# Side-chain changes in a minibinder against antibiotic biosynthesis monooxygenase

The target was a bacterial antibiotic biosynthesis monooxygenase.

Target sequence: MHIVLVHARVKPEWIEDFKSACRDNAENSNHEAGVIKFDVVQQADDLTHFILIEMYKDENAAKDHKTTAHYLRWRDRVADMMAEPRQGIIFNEVYVRREDA

Starting binder sequence: SSALRAEMYARLKALLRRMRAAPGDQGLIAELRALIREAIRRFGARLSDAEVDRLVELGEKYTGTDDNIDNFIEFFLPQLQ

Predicted complex (target, then binder):
């Protein structure tokens, strides 16, 4: 499993647009065969800070995600919304609950 | 132009990868500042000295992976139009 937590800090005037962009990207990303989980959360006491919780079968699945139309659309849409560059931090699995078939 | 963007993208990525290999190297940091200022001039943009300083600082922070290097460049170059 390849786990990336992506920290995003957005300009305050773009918060609602960023949420909209993230919903589109996350909904489509969860249909990718290599995506185990793709969730987006907002820090409750700092509304400008978001984490994209991205869990892939492997590194190649993460690379494939960056070639998709929904990722490229998201990347281009959010470029002007960012207060600073996004930071992806790679984590090791300790426990990840999976939906059983 | 798309050719200029591609040139500046490639040069920035190569330099940031070198900075990852030598954290805190003041010579490489100076090269980054110079490359950022070159990009600003060649795209016909204007950024203050404080904005350039911030970009250099952000570039130093985001060298840890190729993905974060790409994230920095994709933050910076669109600001130049």
């Amino acid at each position: 499993m390849h786990i990336v937590l992506v920290h995003a800090r957005v300009k305050p005037e773009w918060i609602e647009d960023f949420k909209s962009a993230c919903r589109d990207n996350a909904e489509n990303s969860n249909h990718e065969a290599g995506v185990i989980k793709f969730d987006v959360v907002q820090q409750a006491d700092d509304l400008t800070h978001f984490i994209l919780i991205e869990m892939y079968k492997d590194e190649n699945a993460a690379k494939d995600h960056k070639t998709t139309a929904h990722y490229l659309r998201w990347r281009d849409r959010v470029a002007d919304m960012m207060a600073e560059p996004r930071q992806g931090i790679i984590f090791n699995e300790v426990y990840v609950r999976r939906e059983d078939a | 132009s798309s050719a200029l963007r591609a040139e500046m993208y490639a040069r920035l990525k190569a330099l940031l990868r070198r900075m990852r290999a030598a954290p805190g190297d003041q010579g490489l940091i100076a090269e980054l500042r110079a490359l950022i200022r070159e990009a600003i001039r060649r795209f016909g943009a204007r950024l203050s000295d404080a904005e350039v300083d911030r970009l250099v600082e952000l570039g130093e922070k985001y060298t840890g992976t190729d993905d974060n290097i790409d994230n920095f460049i994709e933050f910076f170059l669109p600001q130049l139009q």

All structures and binding effects here were computed, and experiments might show something different.

## Helix 4 and the scaffold behind it

The first mutant put histidine in place of Asn71 and tyrosine in place of Phe72 on binder helix 4, and predicted binding was on a par with the starting design. His71 kept the packing and backbone hydrogen bond to target Arg86 but traded a bond to that side chain for one to target Lys66. Tyr72 lay against target Pro85, as phenylalanine had, and binder Pro78 gained contact with target Ala79. The starting design remained the baseline, the best design so far, which only an improvement would replace.

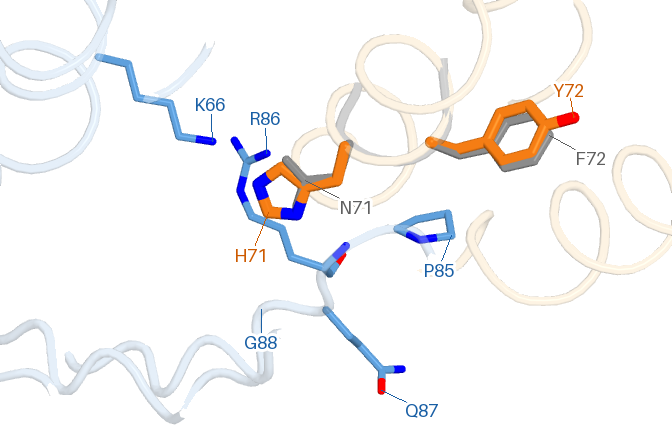
Histidine and tyrosine in place of Asn71 and Phe72 near target Lys66, Pro85 and Arg86, with old side chains gray, new ones orange and target residues blue. Here and below, any dashes link polar atoms that lie close in one sampled model; a bond that most other predictions lack is treated as absent in the text.

Arginine in place of Phe75 gave the baseline a large advantage in predicted binding. The phenyl ring had rested along the target loop from Met82 to Pro85, whereas the mutant could not be placed reliably. A flexible, charged chain was probably a poor substitute for that flat, nonpolar surface.

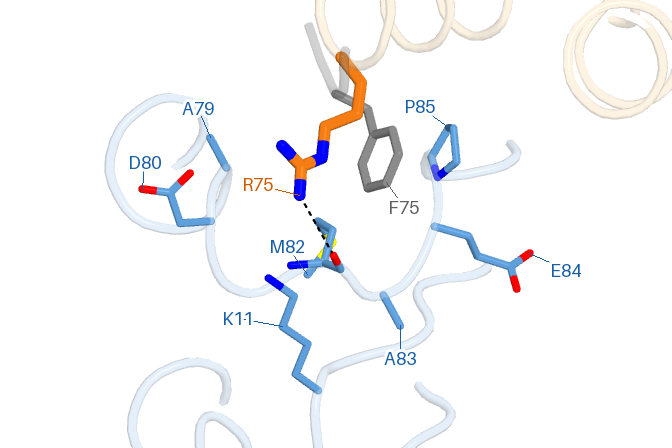
Arginine in place of Phe75, near target Met82 to Pro85.

Put simply, leucine in place of Ile36 and alanine in place of Phe43 left the binder predicted to stick much as before. Neither helix 2 position made lasting contact with the target in either design.

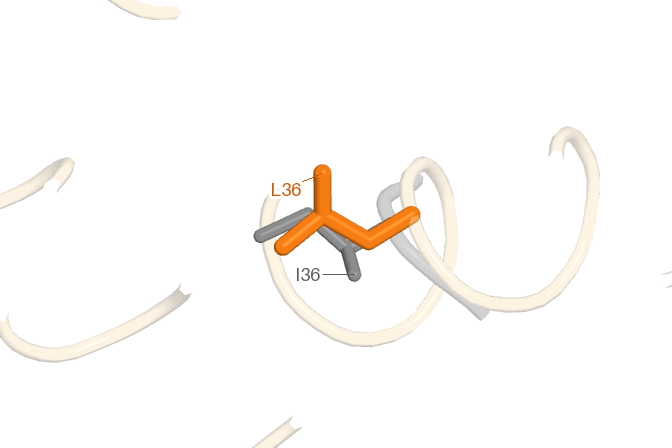
Leucine in place of Ile36, with no target residue close enough to draw.

The mutant with valine in place of Pro78 was predicted to bind far better. Proline had made no consistent contact in the baseline, while valine rested against Asp80 on a target helix. Valine also restores the backbone amide hydrogen that proline lacks, so it may have steadied binder helix 4. Val78 was carried forward.

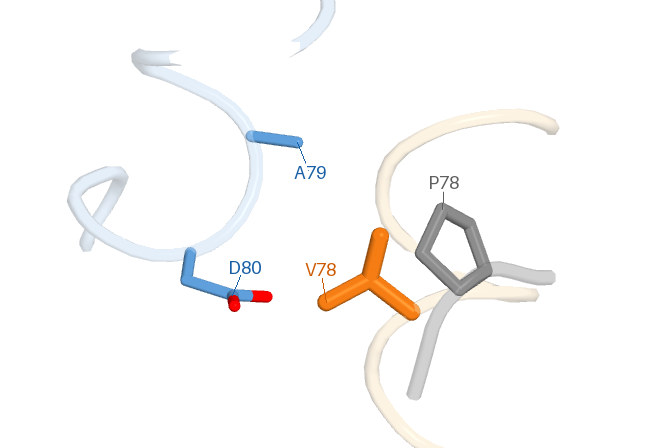
Valine in place of Pro78, near target Ala79 and Asp80.

With alanine in place of Phe72 and aspartate in place of Phe75, the result was a large loss of predicted binding. Both rings had touched target Pro85, and without them no dependable binding arrangement emerged. Lost nonpolar packing was a likely cause, though the two changes could not be separated.

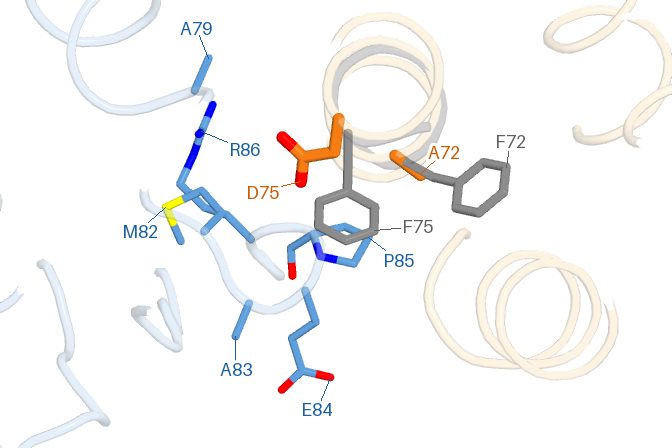
Alanine and aspartate in place of Phe72 and Phe75, overlaid on the earlier design's pose near target Met82 to Arg86.

## Charges around the target loop, and helix 1

Glutamate in place of Arg54, on helix 3, tied with the baseline in modelled binding. The arginine's hydrogen bond to the backbone of target Ala83 disappeared, as did the contact between binder Val78 and target Asp80. Neither seemed essential, which suggested that valine's benefit went beyond that contact.

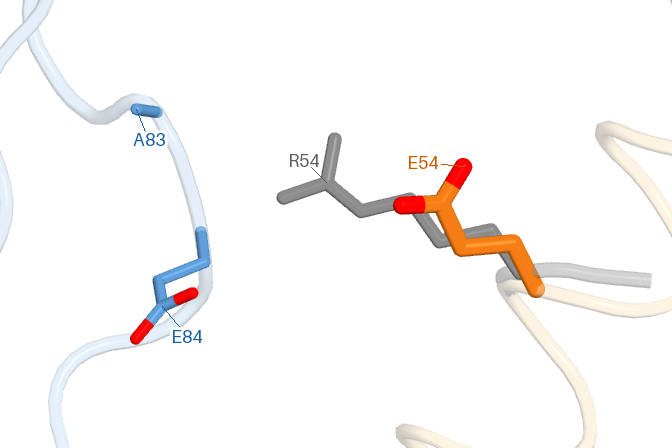
Glutamate in place of Arg54, near target Ala83 and Glu84.

Arginine in place of Phe75, now alongside Val78, was again predicted to make the binder stick far less tightly. Without the ring against target Met82 to Pro85, the binder's placement became uncertain, and valine evidently could not compensate.

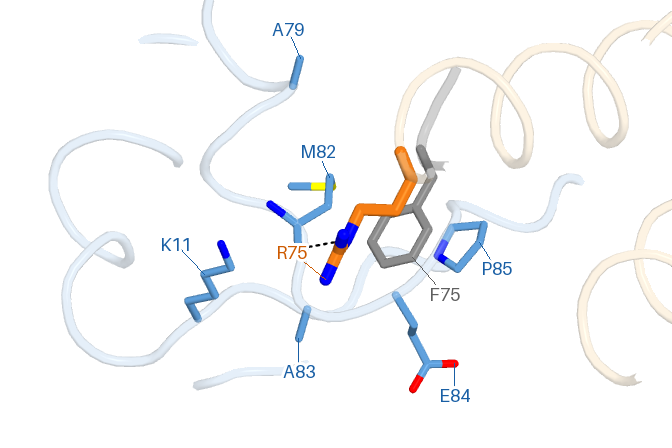
Arginine in place of Phe75, near target Lys11, Ala79 and Met82 to Pro85.

The mutant with glutamate in place of Asp67 and aspartate in place of Glu74 was expected to bind worse. Glu67 preserved the salt bridge to target Lys66, but the shorter Asp74 lost the glancing contacts with target Arg75 and Arg86. Since the charges were unchanged, reach or aspartate's weaker preference for helices may have mattered, but neither change was tested alone.

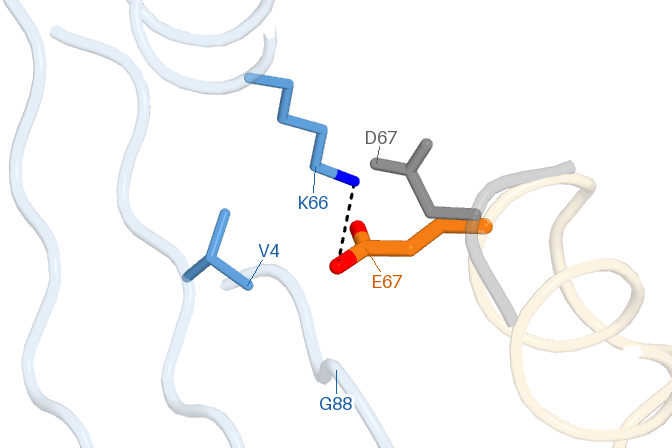
Glutamate in place of Asp67, near target Val4, Lys66 and Gly88.

For alanine in place of Leu15, the computed result was parity with the baseline. This helix 1 position did not steadily engage the target with either side chain.

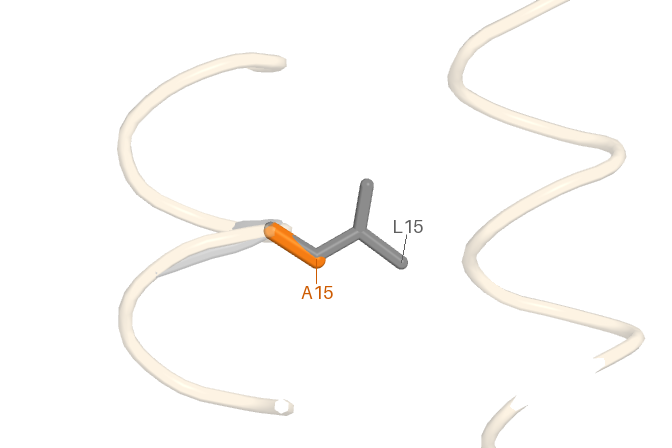
Alanine in place of Leu15, with no target residue close enough to draw.

## Around target Pro85 and Gln87

Glutamine in place of Tyr62, on helix 3, drew level with the baseline in predicted binding. Tyrosine had lain along target Pro85 to Gln87 and hydrogen-bonded to the Pro85 backbone. Glutamine still touched that proline but bonded to the backbone of target Arg86, while binder Arg54 gained a salt bridge to target Glu84. A ring appeared dispensable here.

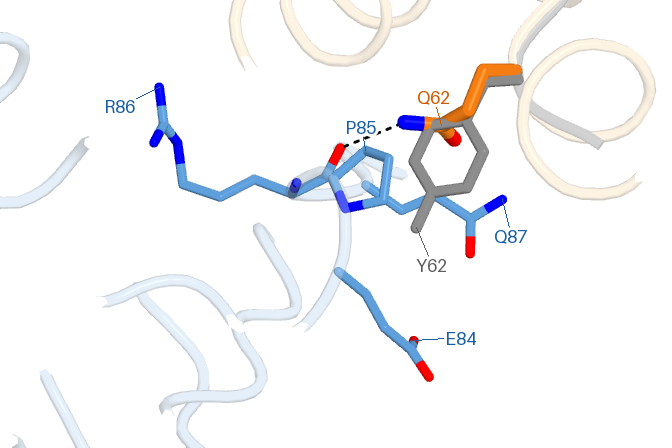
Glutamine in place of Tyr62, near target Glu84 to Gln87.

Leucine in place of Phe72 made the binder stick less tightly in the prediction. Leucine still met target Pro85, but binder Tyr62 lost its hydrogen bond to that residue's backbone. Aromatic faces stack favorably against proline rings, which may explain why being nonpolar was not enough.

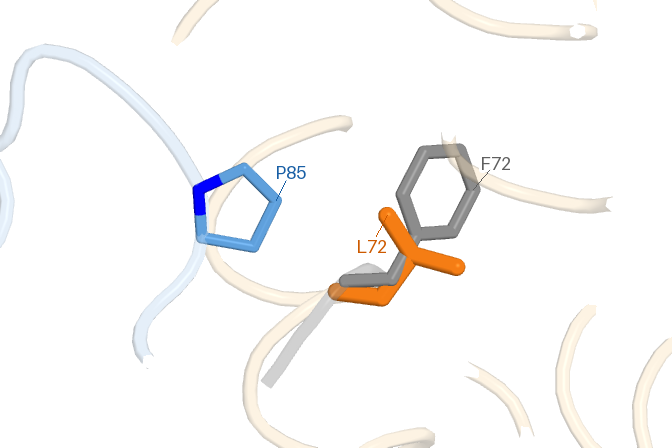
Leucine in place of Phe72, near target Pro85.

The mutant with glycine in place of Lys61 and serine in place of Tyr62 was predicted to bind better. Position 61 only grazed target Gln87 before and after, while Ser62 exchanged tyrosine's contacts for a hydrogen bond to that glutamine, a plausible partner for a small hydroxyl. The salt bridge from binder Arg54 to target Glu84 appeared too, although it had accompanied Gln62 without any gain. Neither change could be credited alone, and both joined Val78 in the baseline.

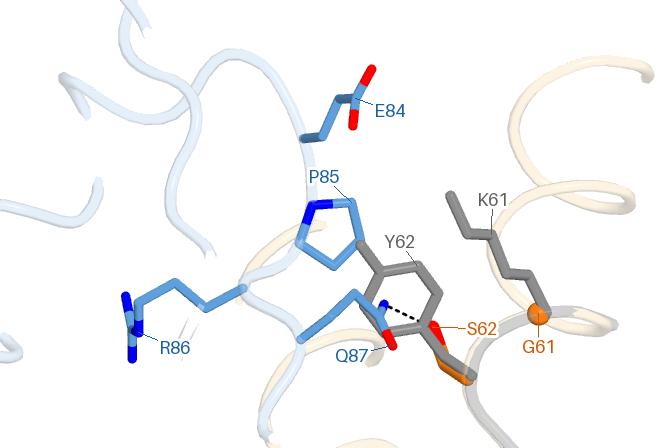
Glycine and serine in place of Lys61 and Tyr62, near target Glu84 to Gln87.

With tryptophan in place of Leu58 and lysine in place of Asp67, the result was a large loss of modelled binding. Leucine had pressed against target Pro85 and aspartate had brushed target Lys66, but the mutant found no convincing position. Crowding by tryptophan, repulsion between the lysines, or both could have been responsible.

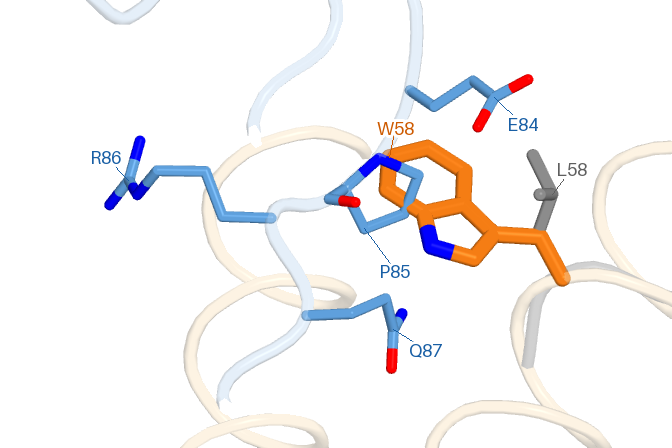
Tryptophan in place of Leu58, overlaid on the earlier design's pose near target Glu84 to Gln87.

## Along the target loop and into the strand

Tyrosine in place of Phe75, set against the baseline, produced a predicted tie. The ring still covered target Met82 to Pro85, and a new hydrogen bond reached the backbone of target Ala83. That bond may only have repaid the cost of taking a hydroxyl out of water.

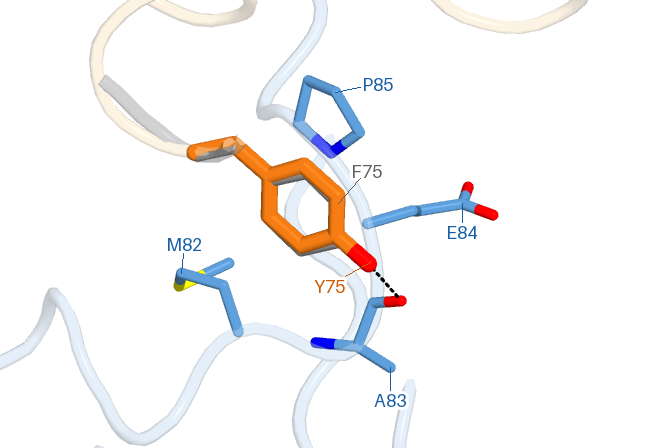
Tyrosine in place of Phe75, near target Met82 to Pro85.

Put simply, histidine in place of Asn68, on helix 4, was predicted to make the binder stick far less tightly. Like asparagine, it touched Gln87 and bonded to the Gly88 backbone on the target strand. It added packing against Gly88, while binder Leu58 reached target Glu84 and the backbone of binder Gly61 bonded to target Gln87. However, binder Ser62 lost its bond to that glutamine, and binder Asn71 lost its packing on target Arg86 and its bond to that side chain. The bulkier ring may have disturbed its neighbors.

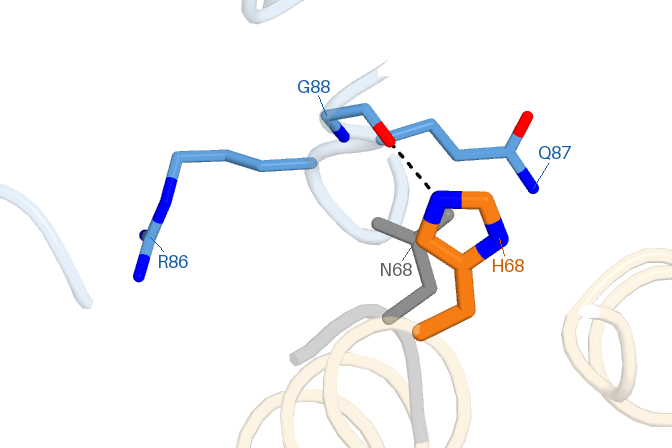
Histidine in place of Asn68, near target Arg86, Gln87 and Gly88.

The mutant with phenylalanine in place of Leu58 was expected to bind about as well as the baseline. It kept the contact with target Pro85 and extended to Glu84, so this helix 3 site seemed to accept a ring without rewarding it.

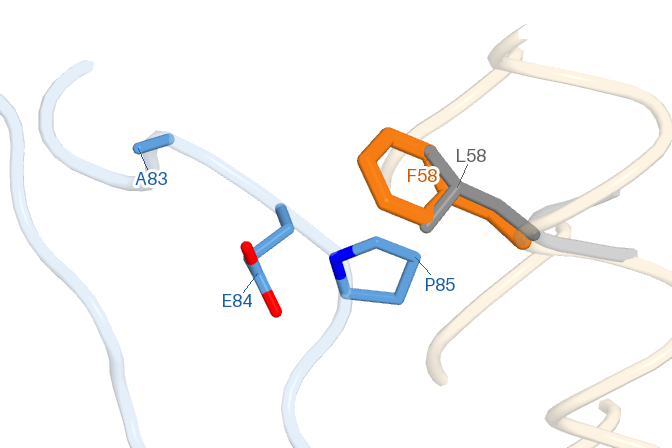
Phenylalanine in place of Leu58, near target Ala83, Glu84 and Pro85.

For leucine in place of Phe75, the outcome was a large drop in predicted binding. Leucine reached target Met82, Glu84 and Pro85 but missed Ala83, and a new contact between binder Leu58 and target Glu84 did not make up the difference. Together with the other changes at position 75, this pointed to a need for a broad aromatic face.

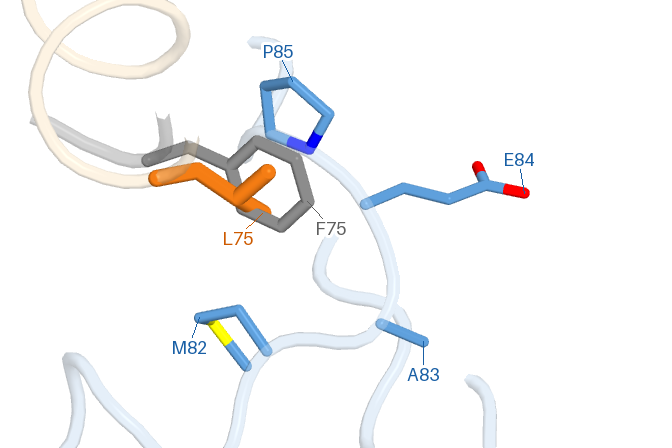
Leucine in place of Phe75, near target Met82 to Pro85.

Serine in place of Asn68 left the baseline far ahead in computed binding. The shorter side chain only skimmed target Gln87 and Gly88, giving up the backbone hydrogen bond, and binder Asn71 again lost its bond to the side chain of target Arg86. With larger and smaller replacements both faring poorly, asparagine seemed to have the length and shape to reach the strand while leaving Asn71 in position.

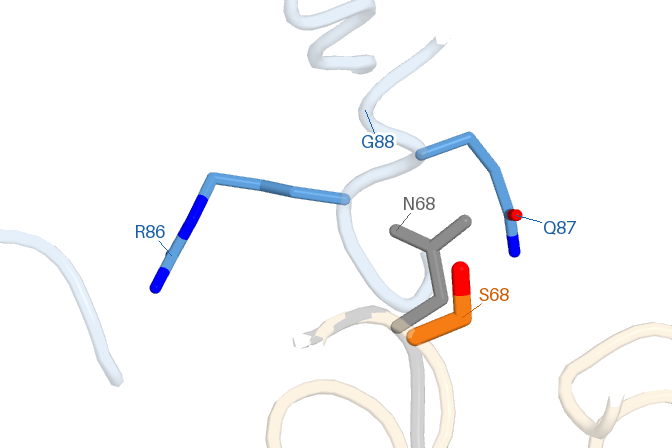
Serine in place of Asn68, near target Arg86, Gln87 and Gly88.

## The interface as a whole

The best design carried glycine in place of Lys61, serine in place of Tyr62 and valine in place of Pro78. It was predicted to bind far better than the starting design, with a confidently modelled interface.

Final binder sequence: SSALRAEMYARLKALLRRMRAAPGDQGLIAELRALIREAIRRFGARLSDAEVDRLVELGEGSTGTDDNIDNFIEFFLVQLQ

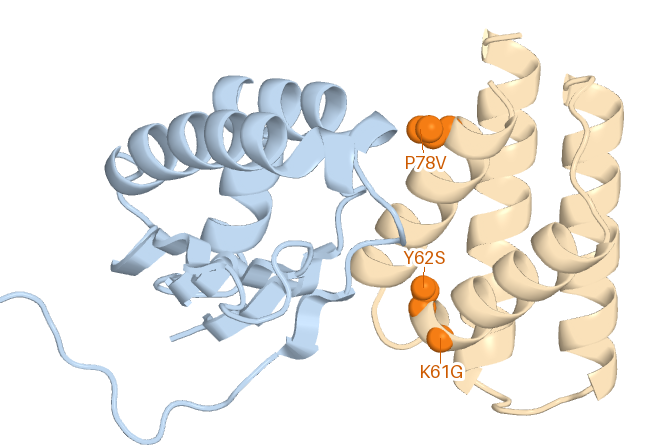
The final complex, with the target pale blue, the binder pale orange and side chains that differ from the start as orange spheres.

The predictions favored a binder that covered the target's Met82 to Pro85 loop with nonpolar surface and met Arg86 to Gly88 with hydrogen bonds. For packing, that meant phenylalanine or tyrosine at binder position 75, an aromatic ring at 72, and leucine or phenylalanine at 58. For hydrogen bonding, it meant asparagine at 68, supported by Asn71, where histidine was tolerated alongside Tyr72. Valine was strongly preferred to proline at 78, and Gly61 with Ser62 helped as a pair. Binder Arg54 formed a salt bridge with target Glu84 in the final model, though it had been replaceable earlier.

The predictions argued against charge or leucine at binder position 75, leucine at 72, and histidine or serine at 68. They also disfavored Trp58 paired with Lys67, and Glu67 paired with Asp74.